Q: The target is subunit IIB of a PTS cellobiose transporter from Lactobacillales: MKRALIICAGGMSSSLIAKKTTDYLQGKGKDIELDATSQSQGAKMIEKDEFDLYLVSPQTKMYFSSLEKAANKKGKPIVNIPPQAYVPIPMGIEKMAKLVENNI

The starting design is a 63-residue minibinder: NEFDGIEVEEFLMVMYEMYADYDDETALAKARDTIRAVGITSPEEIAFLEREFRRVLRRERSQ

Computed backbone of the complex, before any changes:
């Protein structure tokens, strides 16, 4: 099981997108699970080293550099999520899933 | 359109969360770009979602 973490602003959107993307990937037979956390917990969660990929939501993009430093110390990839991949409709979930698969 | 009413509301609220810190004109322009970038090409669907997003902006900002 590979695990990816969305680092978000703390709204409910990230949990919804994580759930829909997990269901989409597992429906394709991919052994990948997404979870979500707030930006304020982002560095702490990276330090726990329980994830294989970090994804930074569009509205928390300004925190990318600091989160990247934490992820690099653990040798883990971290990417920004473009807005079109952060939308909970099928076309957006497909783009998020592709982003995850390409970077995990 | 391709969405049920719940999916439309979820889409609109996520765009509101992304763009709430911008003024109305900028938020609407960014929402329009996101609608197109996700792959929606029908002018009627784009216009519908733009109108609905403007309503969400007014609703949320009047509270």
């Amino acid at each position: 099981m590979k695990r990816a973490l969305i680092i978000c602003a703390g709204g409910m959107s990230s949990s919804l997108i994580a759930k829909k993307t997990t269901d989409y990937l597992q429906g394709k037979g991919k052994d990948i699970e997404l979870d979500a956390t707030s930006q304020s917990q982002g560095a702490k969660m990276i330090e726990k080293d329980e994830f294989d990929l970090y994804l930074v939501s569009p509205q928390t993009k300004m925190y990318f550099s600091s989160l990247e430093k934490a992820a690099n110390k653990k040798g883990k990839p971290i990417v920004n999520i473009p807005p079109q991949a952060y939308v909970p409709i099928p076309m957006g979930i497909e783009k998020m899933a592709k982003l995850v698969e390409n970077n995990i | 359109n391709e969405f049920d009413g719940i999916e439309v509301e979820e889409f609109l609220m996520v765009m509101y969360e992304m763009y709430a810190d911008y003024d109305d004109e900028t938020a609407l322009a960014k929402a329009r770009d996101t609608i197109r970038a996700v792959g929606i090409t029908s002018p009627e669907e784009i216009a519908f979602l733009e109108r609905e997003f403007r309503r969400v902006l007014r609703r949320e900002r009047s509270q």

How does it sit on the target?

A: On the binder's first helix, Glu10 rests against target Leu16 and forms a salt bridge with target Lys20, while Glu17 hydrogen-bonds to target Ser13. Along the same helix, Phe11 meets the target's Val87 and Ile89, Val14 its Ser13, Tyr86 and Pro88, and Met18 its Pro58, Gln59, Pro83 and Tyr86.

On the second helix, Thr34 touches target Pro83 and Ala37 target Gln84. Binder Val38 nestles among target Gln84, Val87, Ile89 and Met91, with a backbone hydrogen bond to target Lys95. From the binder's loops, Phe3 reaches target Ile89 and Met91, and Ile40 also meets that methionine. These structures and every effect on binding come from computation, not experiment.

Q: Would a binder with Glu17→Ser + Val38→Ala be preferred over this parent?

A: No, the parent is predicted to bind far better. The mutant cannot be placed reliably. Both side chains shrink, plausibly costing the hydrogen bond to target Ser13 and the packing around target Val87.

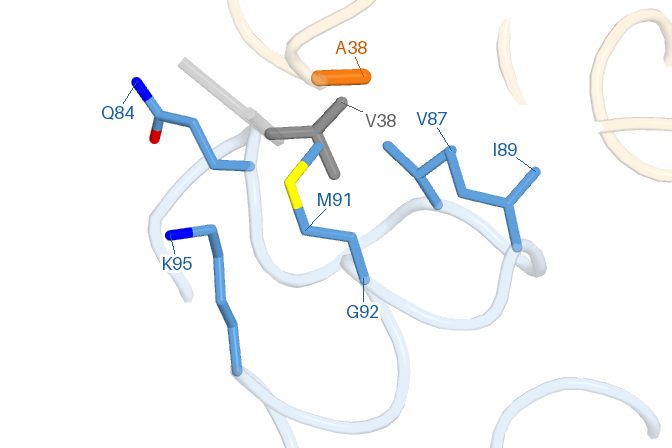
Val38→Ala is shown with the old side chain gray, the new one orange, and target residues including Val87, Ile89 and Met91 blue. Only one of the repeated predictions is pictured each time, with dashes for its possible hydrogen bonds; some don't hold up in repeat predictions, and the text doesn't count them.

Q: Is Phe3→Trp + Tyr16→Trp predicted to make it a weaker binder?

A: Stronger, in fact, by the prediction, so this becomes the parent. Binder Trp3 keeps target Ile89 but gives up target Met91, and position 16 has no lasting target contact before or after. The contacts don't explain the gain.

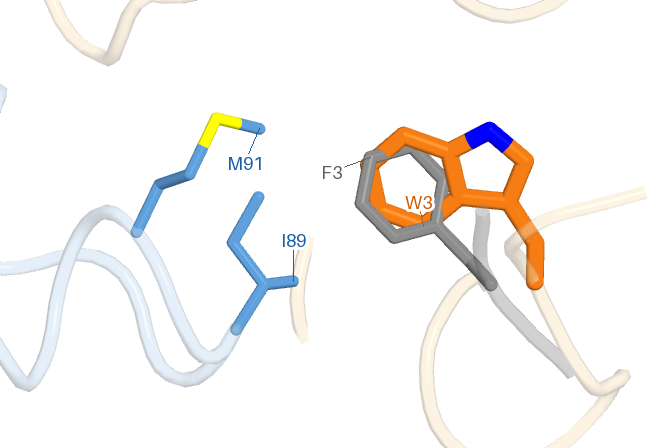
Phe3→Trp is shown beside target Ile89 and Met91.

Q: Does binding rise after Glu17→Asp + Val38→Leu?

A: No, computed binding falls sharply. The shorter Asp17 still hydrogen-bonds to target Ser13 but loses the parent's contact with target Gly11. Binder Leu38 loses target Ile89 and the backbone bond to target Lys95, suggesting that a longer side chain seats poorly here.

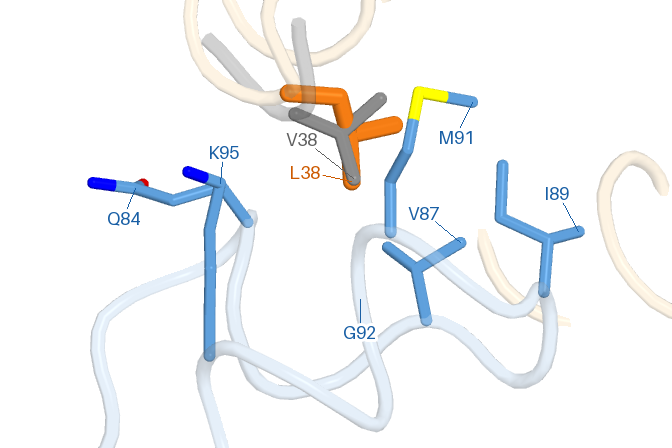
Val38→Leu appears among target Gln84, Val87, Ile89, Met91 and Lys95.

Q: Would one expect Glu10→Arg + Phe11→His to bind less well than the parent?

A: Yes, it is expected to bind much less well, and no dependable pose emerges. Arginine puts a positive charge where glutamate pairs with target Lys20, and histidine offers a more polar ring to target Val87 and Ile89. Either could hurt.

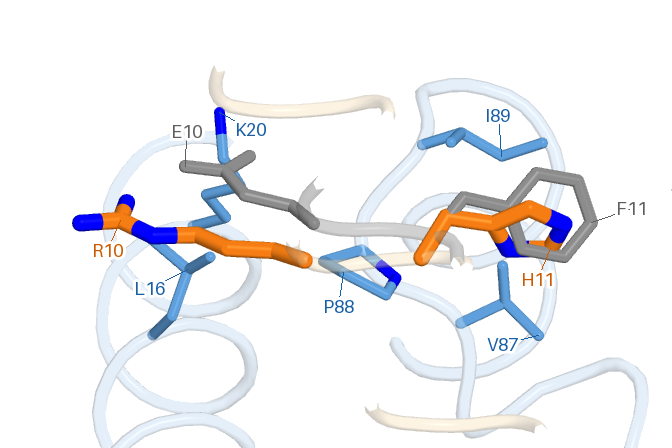
Glu10→Arg + Phe11→His is drawn with target Leu16, Lys20, Val87 and Ile89.

Q: What's Glu7→Phe + Glu10→Trp likely to do to binding?

A: Diminish it greatly, the prediction says, leaving the mutant's placement uncertain. The parent's Glu7 only grazes target Ile89 and Pro90, whereas its Glu10 makes a salt bridge that tryptophan cannot, so the latter edit is the likelier culprit.

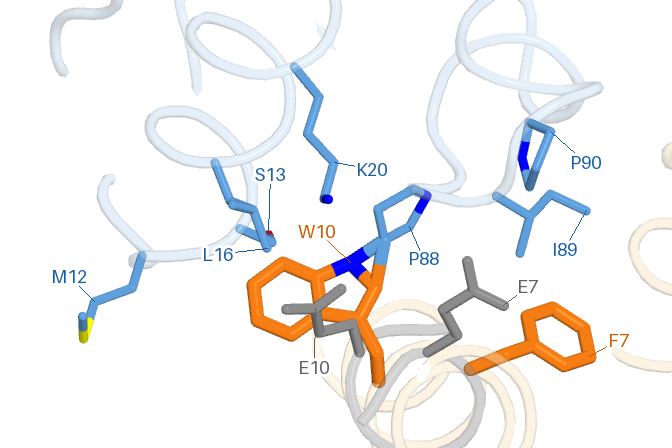
Glu7→Phe + Glu10→Trp is shown near target Leu16, Lys20, Ile89 and Pro90.

Q: Would Val14→Ile + Glu17→Leu be preferred over the parent?

A: No, modelled binding strongly favors the parent, and the mutant finds no clear pose. Isoleucine may crowd the space beside target Ser13, Tyr86 and Pro88, while leucine's side chain cannot replace glutamate's hydrogen bond to that serine.

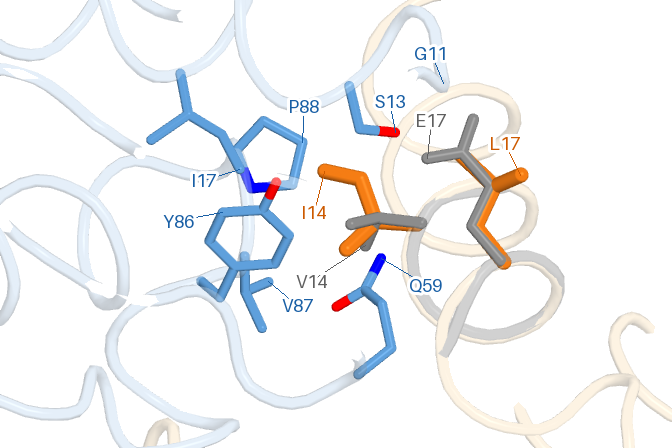
Val14→Ile + Glu17→Leu is overlaid on the parent's pose beside target Gly11, Ser13, Tyr86 and Pro88.

Q: Is Phe11→Trp + Val14→Trp expected to weaken the binder?

A: Yes, it is predicted to be far weaker. Its geometry is unresolved, but two bulky indoles probably overfill the space where phenylalanine and valine lie against the target loop from Tyr86 to Ile89.

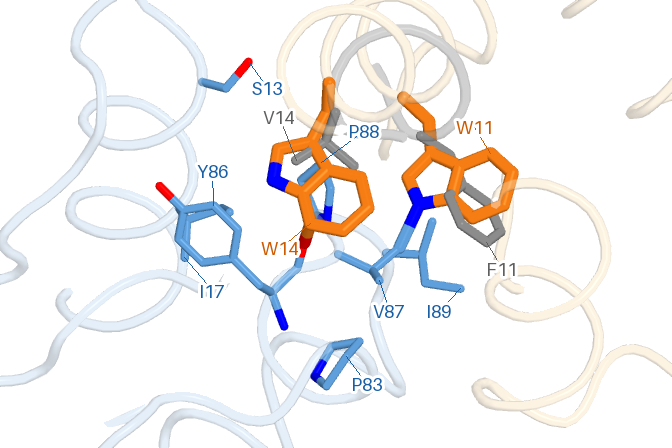
Phe11→Trp + Val14→Trp appears with target Ser13 and Tyr86 through Ile89.

Q: Does binding rise with Met18→Ile + Lys30→Glu + Val38→Thr?

A: No, predicted binding drops steeply. Binder Ile18 loses target Pro83 and binder Thr38 loses target Gln84, although binder Val14 gains target Val87. Position 30 makes no steady contact either way. Shorter reach at 18 and a hydroxyl in the largely nonpolar site around 38 may both contribute.

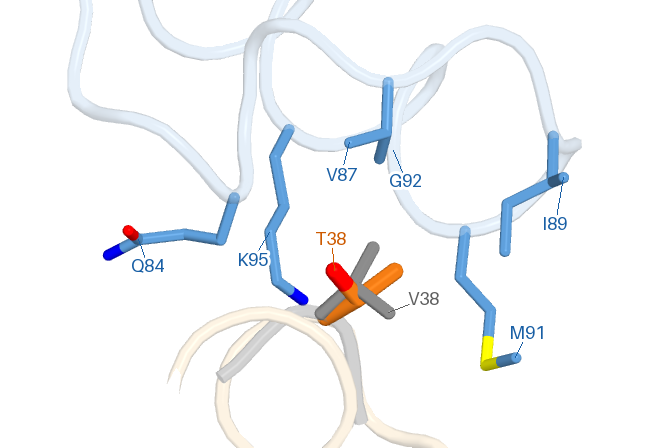
Val38→Thr is shown among target Gln84, Val87, Ile89 and Met91.

Q: Is the Glu17→Asn + Thr34→Val mutant expected to bind less well than the parent?

A: Yes, its predicted binding is far weaker. Binder Val34 keeps target Pro83, but the shorter, neutral Asn17 merely brushes target Ser13 and Gln59, without the old hydrogen bond. The binder's Val14, Met18 and Val38 also lose target Ser13, Pro58 and Lys95 respectively, as though the whole interface loosens.

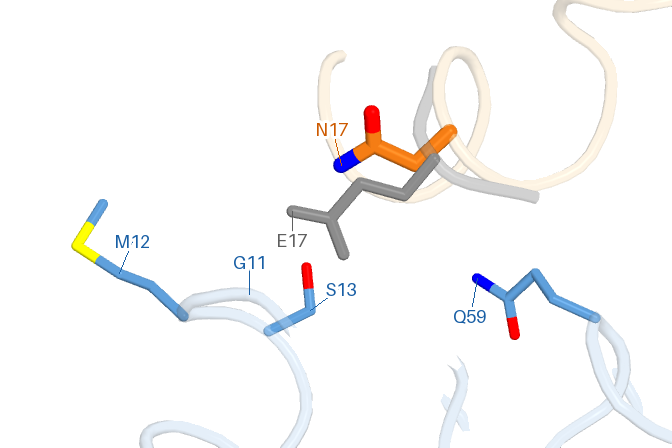
Glu17→Asn is drawn with target Gly11, Met12, Ser13 and Gln59.

Q: What's Glu10→Asp + Phe11→Trp likely to do?

A: Lower the predicted binding. Binder Asp10 still touches target Leu16 but loses the salt bridge, suggesting that the charge needs glutamate's reach. Binder Trp11 adds target Pro88, yet the binder's Met18 loses target Pro83, and its Val38 loses target Gln84 and Ile89.

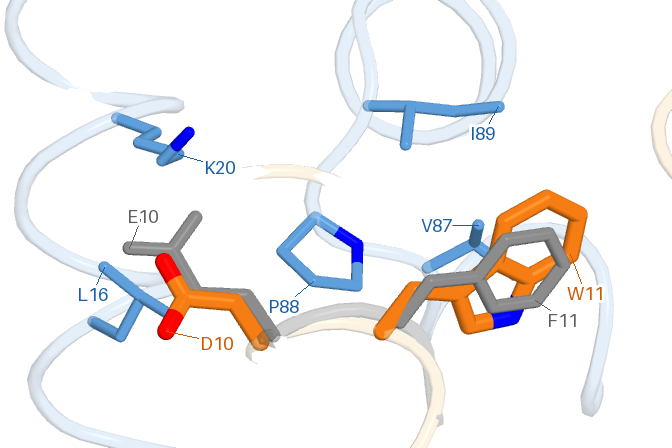
Glu10→Asp + Phe11→Trp appears beside target Leu16, Lys20 and Val87 through Ile89.

Q: Would Trp3→Leu + Met13→Gln be preferred for engaging the target?

A: Yes, it is predicted to bind better and becomes the parent. Leucine meets target Ile89 as tryptophan does, and glutamine, like methionine, only skims target Ser13. With such similar contacts, the source of the gain is unclear.

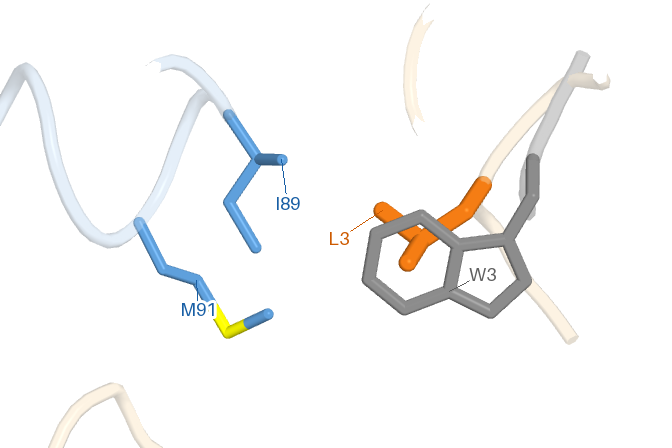
Trp3→Leu is shown next to target Ile89 and Met91.

Q: Is the Leu3→Phe + Met18→Ile mutant predicted to be a weaker binder?

A: Yes, it is computed to be weaker. Binder position 3 stays on target Ile89. Isoleucine at 18 holds target Pro58 and Tyr86 but again misses target Pro83, so methionine's longer, flexible chain may span this patch better.

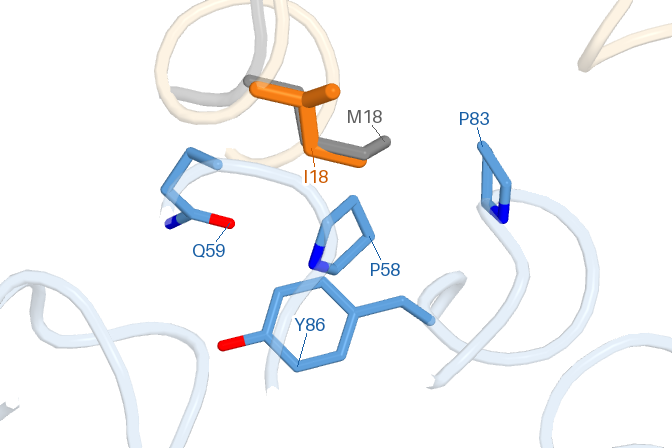
Met18→Ile is drawn with target Pro58, Gln59, Pro83 and Tyr86.

Q: Does binding rise after Phe11→Met + Ala37→Val?

A: No, predicted binding stays about level, and the parent is kept. Binder Met11 retains target Val87 and Ile89, and binder Val37 retains target Gln84, though binder Ile40 slips off target Met91. An aromatic ring at 11 appears dispensable.

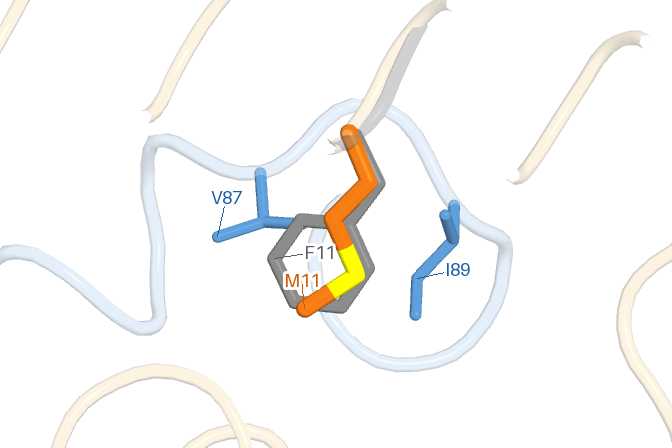
Phe11→Met appears beside target Val87 and Ile89.

Q: Should one expect Leu3→Thr + Val14→Leu to bind less well?

A: Yes, much poorer binding is expected, with no trustworthy pose. Threonine offers target Ile89 less nonpolar surface, and leucine is another enlargement at binder position 14, where room beside target Tyr86 and Pro88 seems limited.

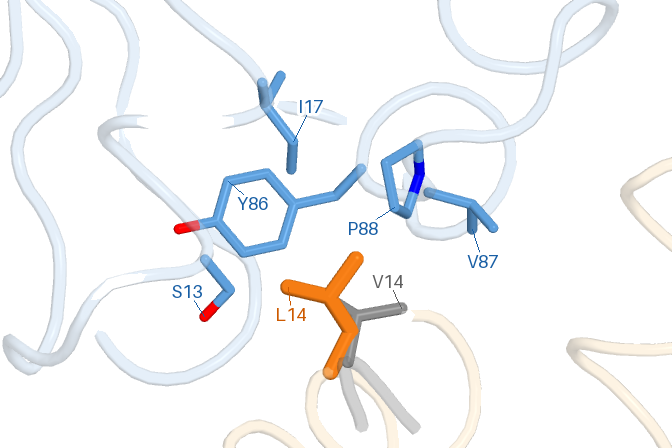
Val14→Leu is shown with target Ser13, Tyr86 and Pro88.

Q: What's the likely effect of Met18→Val + Ala37→Thr + Ile40→Trp?

A: A large loss of modelled binding. Binder Val18 keeps target Tyr86 but loses target Pro58 and Pro83. Binder Thr37 still meets target Gln84, and binder Trp40 adds target Ile89, which apparently cannot make up for the lost proline packing.

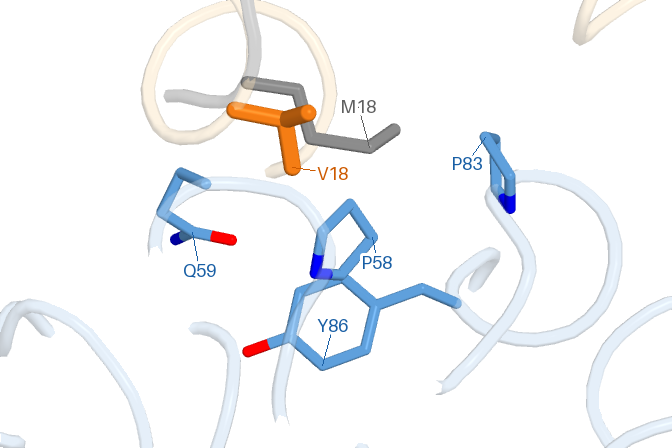
Met18→Val is drawn near target Pro58, Pro83 and Tyr86.

Q: Would Glu10→Tyr + Phe11→Leu + Gly39→Trp be favored over the parent?

A: No, the parent's predicted binding is far better, and the mutant's placement is uncertain. Tyrosine removes the charge facing target Lys20, and tryptophan may strain a binder loop where glycine just grazes target Met91. Leucine's own effect beside target Val87 and Ile89 cannot be separated out.

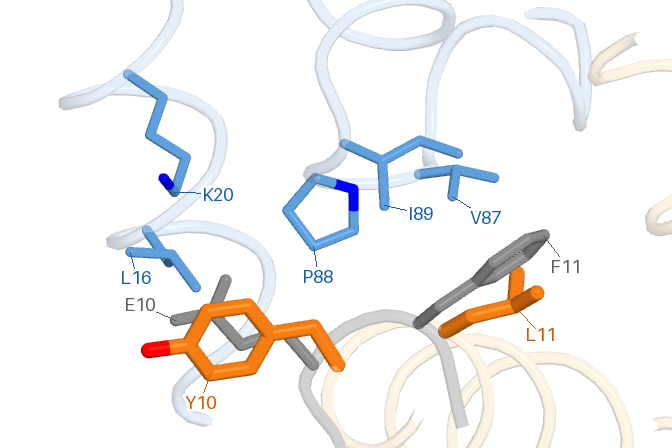
Glu10→Tyr + Phe11→Leu appears with target Leu16, Lys20, Val87 and Ile89.

Q: Is Met18→Phe + Val38→Gln expected to make a weaker binder?

A: Yes, far weaker by prediction, and without a settled pose. A rigid ring may not follow methionine's path between target Pro58, Pro83 and Tyr86, while glutamine brings length and polarity to valine's site against target Val87, Ile89 and Met91.

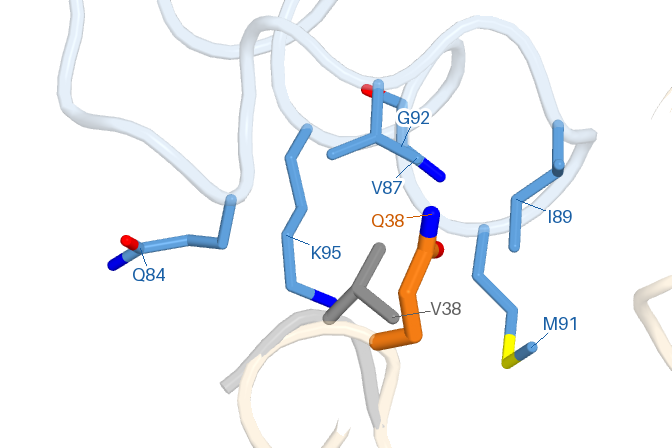
Val38→Gln is overlaid on the parent's pose among target Gln84, Val87, Ile89 and Met91.

Q: Does binding go up with Val14→Asn + Met18→Arg?

A: No, computed binding falls, despite new hydrogen bonds. Binder Asn14 bonds to target Ser13 and the backbone of target Tyr86, binder Arg18 bonds to the backbones of target Pro83 and Tyr86, and binder Glu17 gains a backbone bond with target Gln59. However, position 18 leaves target Pro58, and the binder's second helix loses target Pro83 and Gln84. The new bonds may not repay that packing and the cost of taking polar groups out of water.

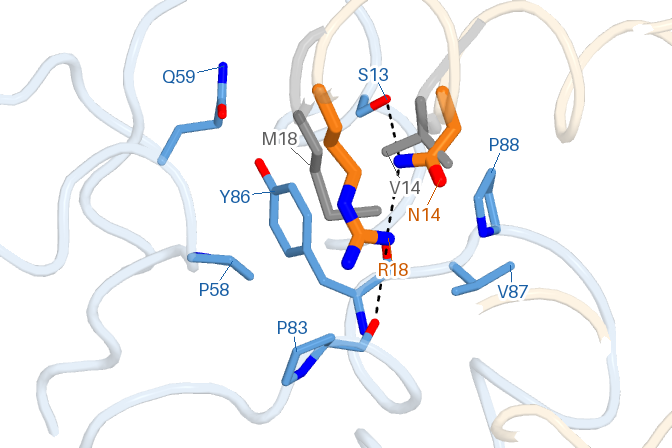
Val14→Asn + Met18→Arg is shown with target Ser13, Pro58, Gln59, Pro83 and Tyr86.

Q: Would Glu7→Asp + Phe11→Ile + Val14→Ala be expected to bind less well than the parent?

A: No, better binding is predicted, and these edits are kept. Binder Ile11 preserves the packing on target Val87 and Ile89, the smaller Ala14 only brushes valine's former partners, and Asp7 gives up glutamate's faint contacts. Binder Ile6 now lies on target Ile89 and Pro90, while the binder's Leu3 and Ile40 lose their contacts. Smaller side chains may let the helix settle more comfortably, though no single edit can be credited.

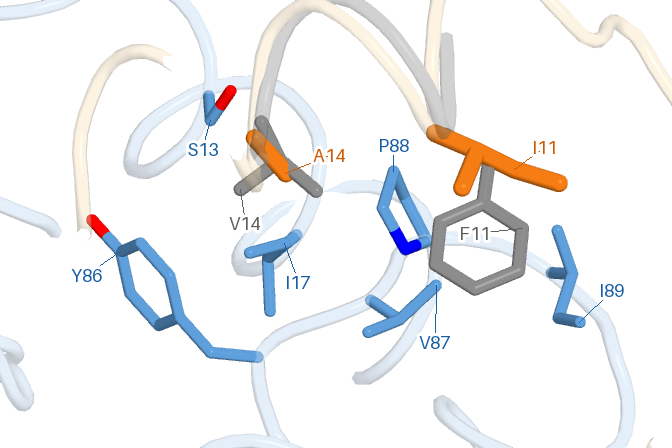
Phe11→Ile + Val14→Ala is drawn beside target Ser13 and Tyr86 through Ile89.

Q: Which design is best overall?

A: That mutant, which has a confidently modelled interface and is predicted to bind far better than the start: NELDGIDVEEILQAMWEMYADYDDETALAKARDTIRAVGITSPEEIAFLEREFRRVLRRERSQ

Relative to the start, it carries Phe3→Leu + Glu7→Asp + Phe11→Ile + Met13→Gln + Val14→Ala + Tyr16→Trp. Its Gln13 rests on target Met12, and its Glu17 hydrogen-bonds to the backbones of target Met12 and Ser13 as well as that serine's side chain.

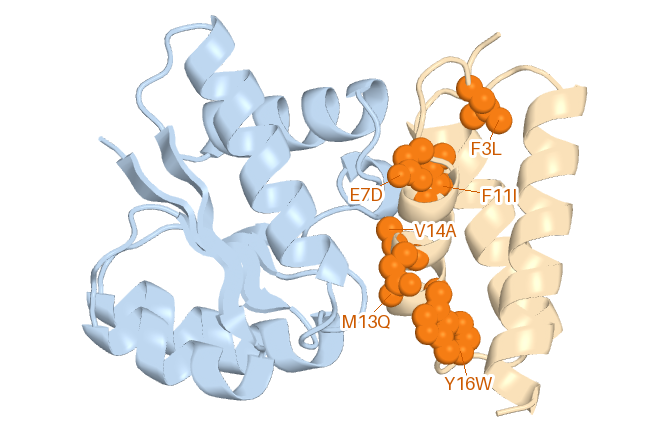
The final complex is shown with the target pale blue, the binder pale orange, and side chains that differ from the start as orange spheres.

Q: So what does this target want from a binder?

A: Since the edits always come in combination, each position's role is an inference. The predictions favor nonpolar packing along the target's Pro83 to Met91 stretch, supported by two binder glutamates: Glu10 paired with target Lys20, and Glu17 bonded around target Ser13. Every mutant replacing either fares worse, even with aspartate.

For the packing, they favor a long, flexible methionine at binder position 18, across target Pro58, Pro83 and Tyr86, and a compact valine at 38, against target Val87, Ile89 and Met91 with its backbone bonded to target Lys95. Binder position 11 suits a nonpolar side chain such as isoleucine, and 14 a small one such as alanine, while the binder's Ile6, Thr34 and Ala37 complete the surface. The predictions argue against enlarging 14, shortening or stiffening 18, changing the size or polarity of 38, and trading nonpolar packing for extra hydrogen bonds.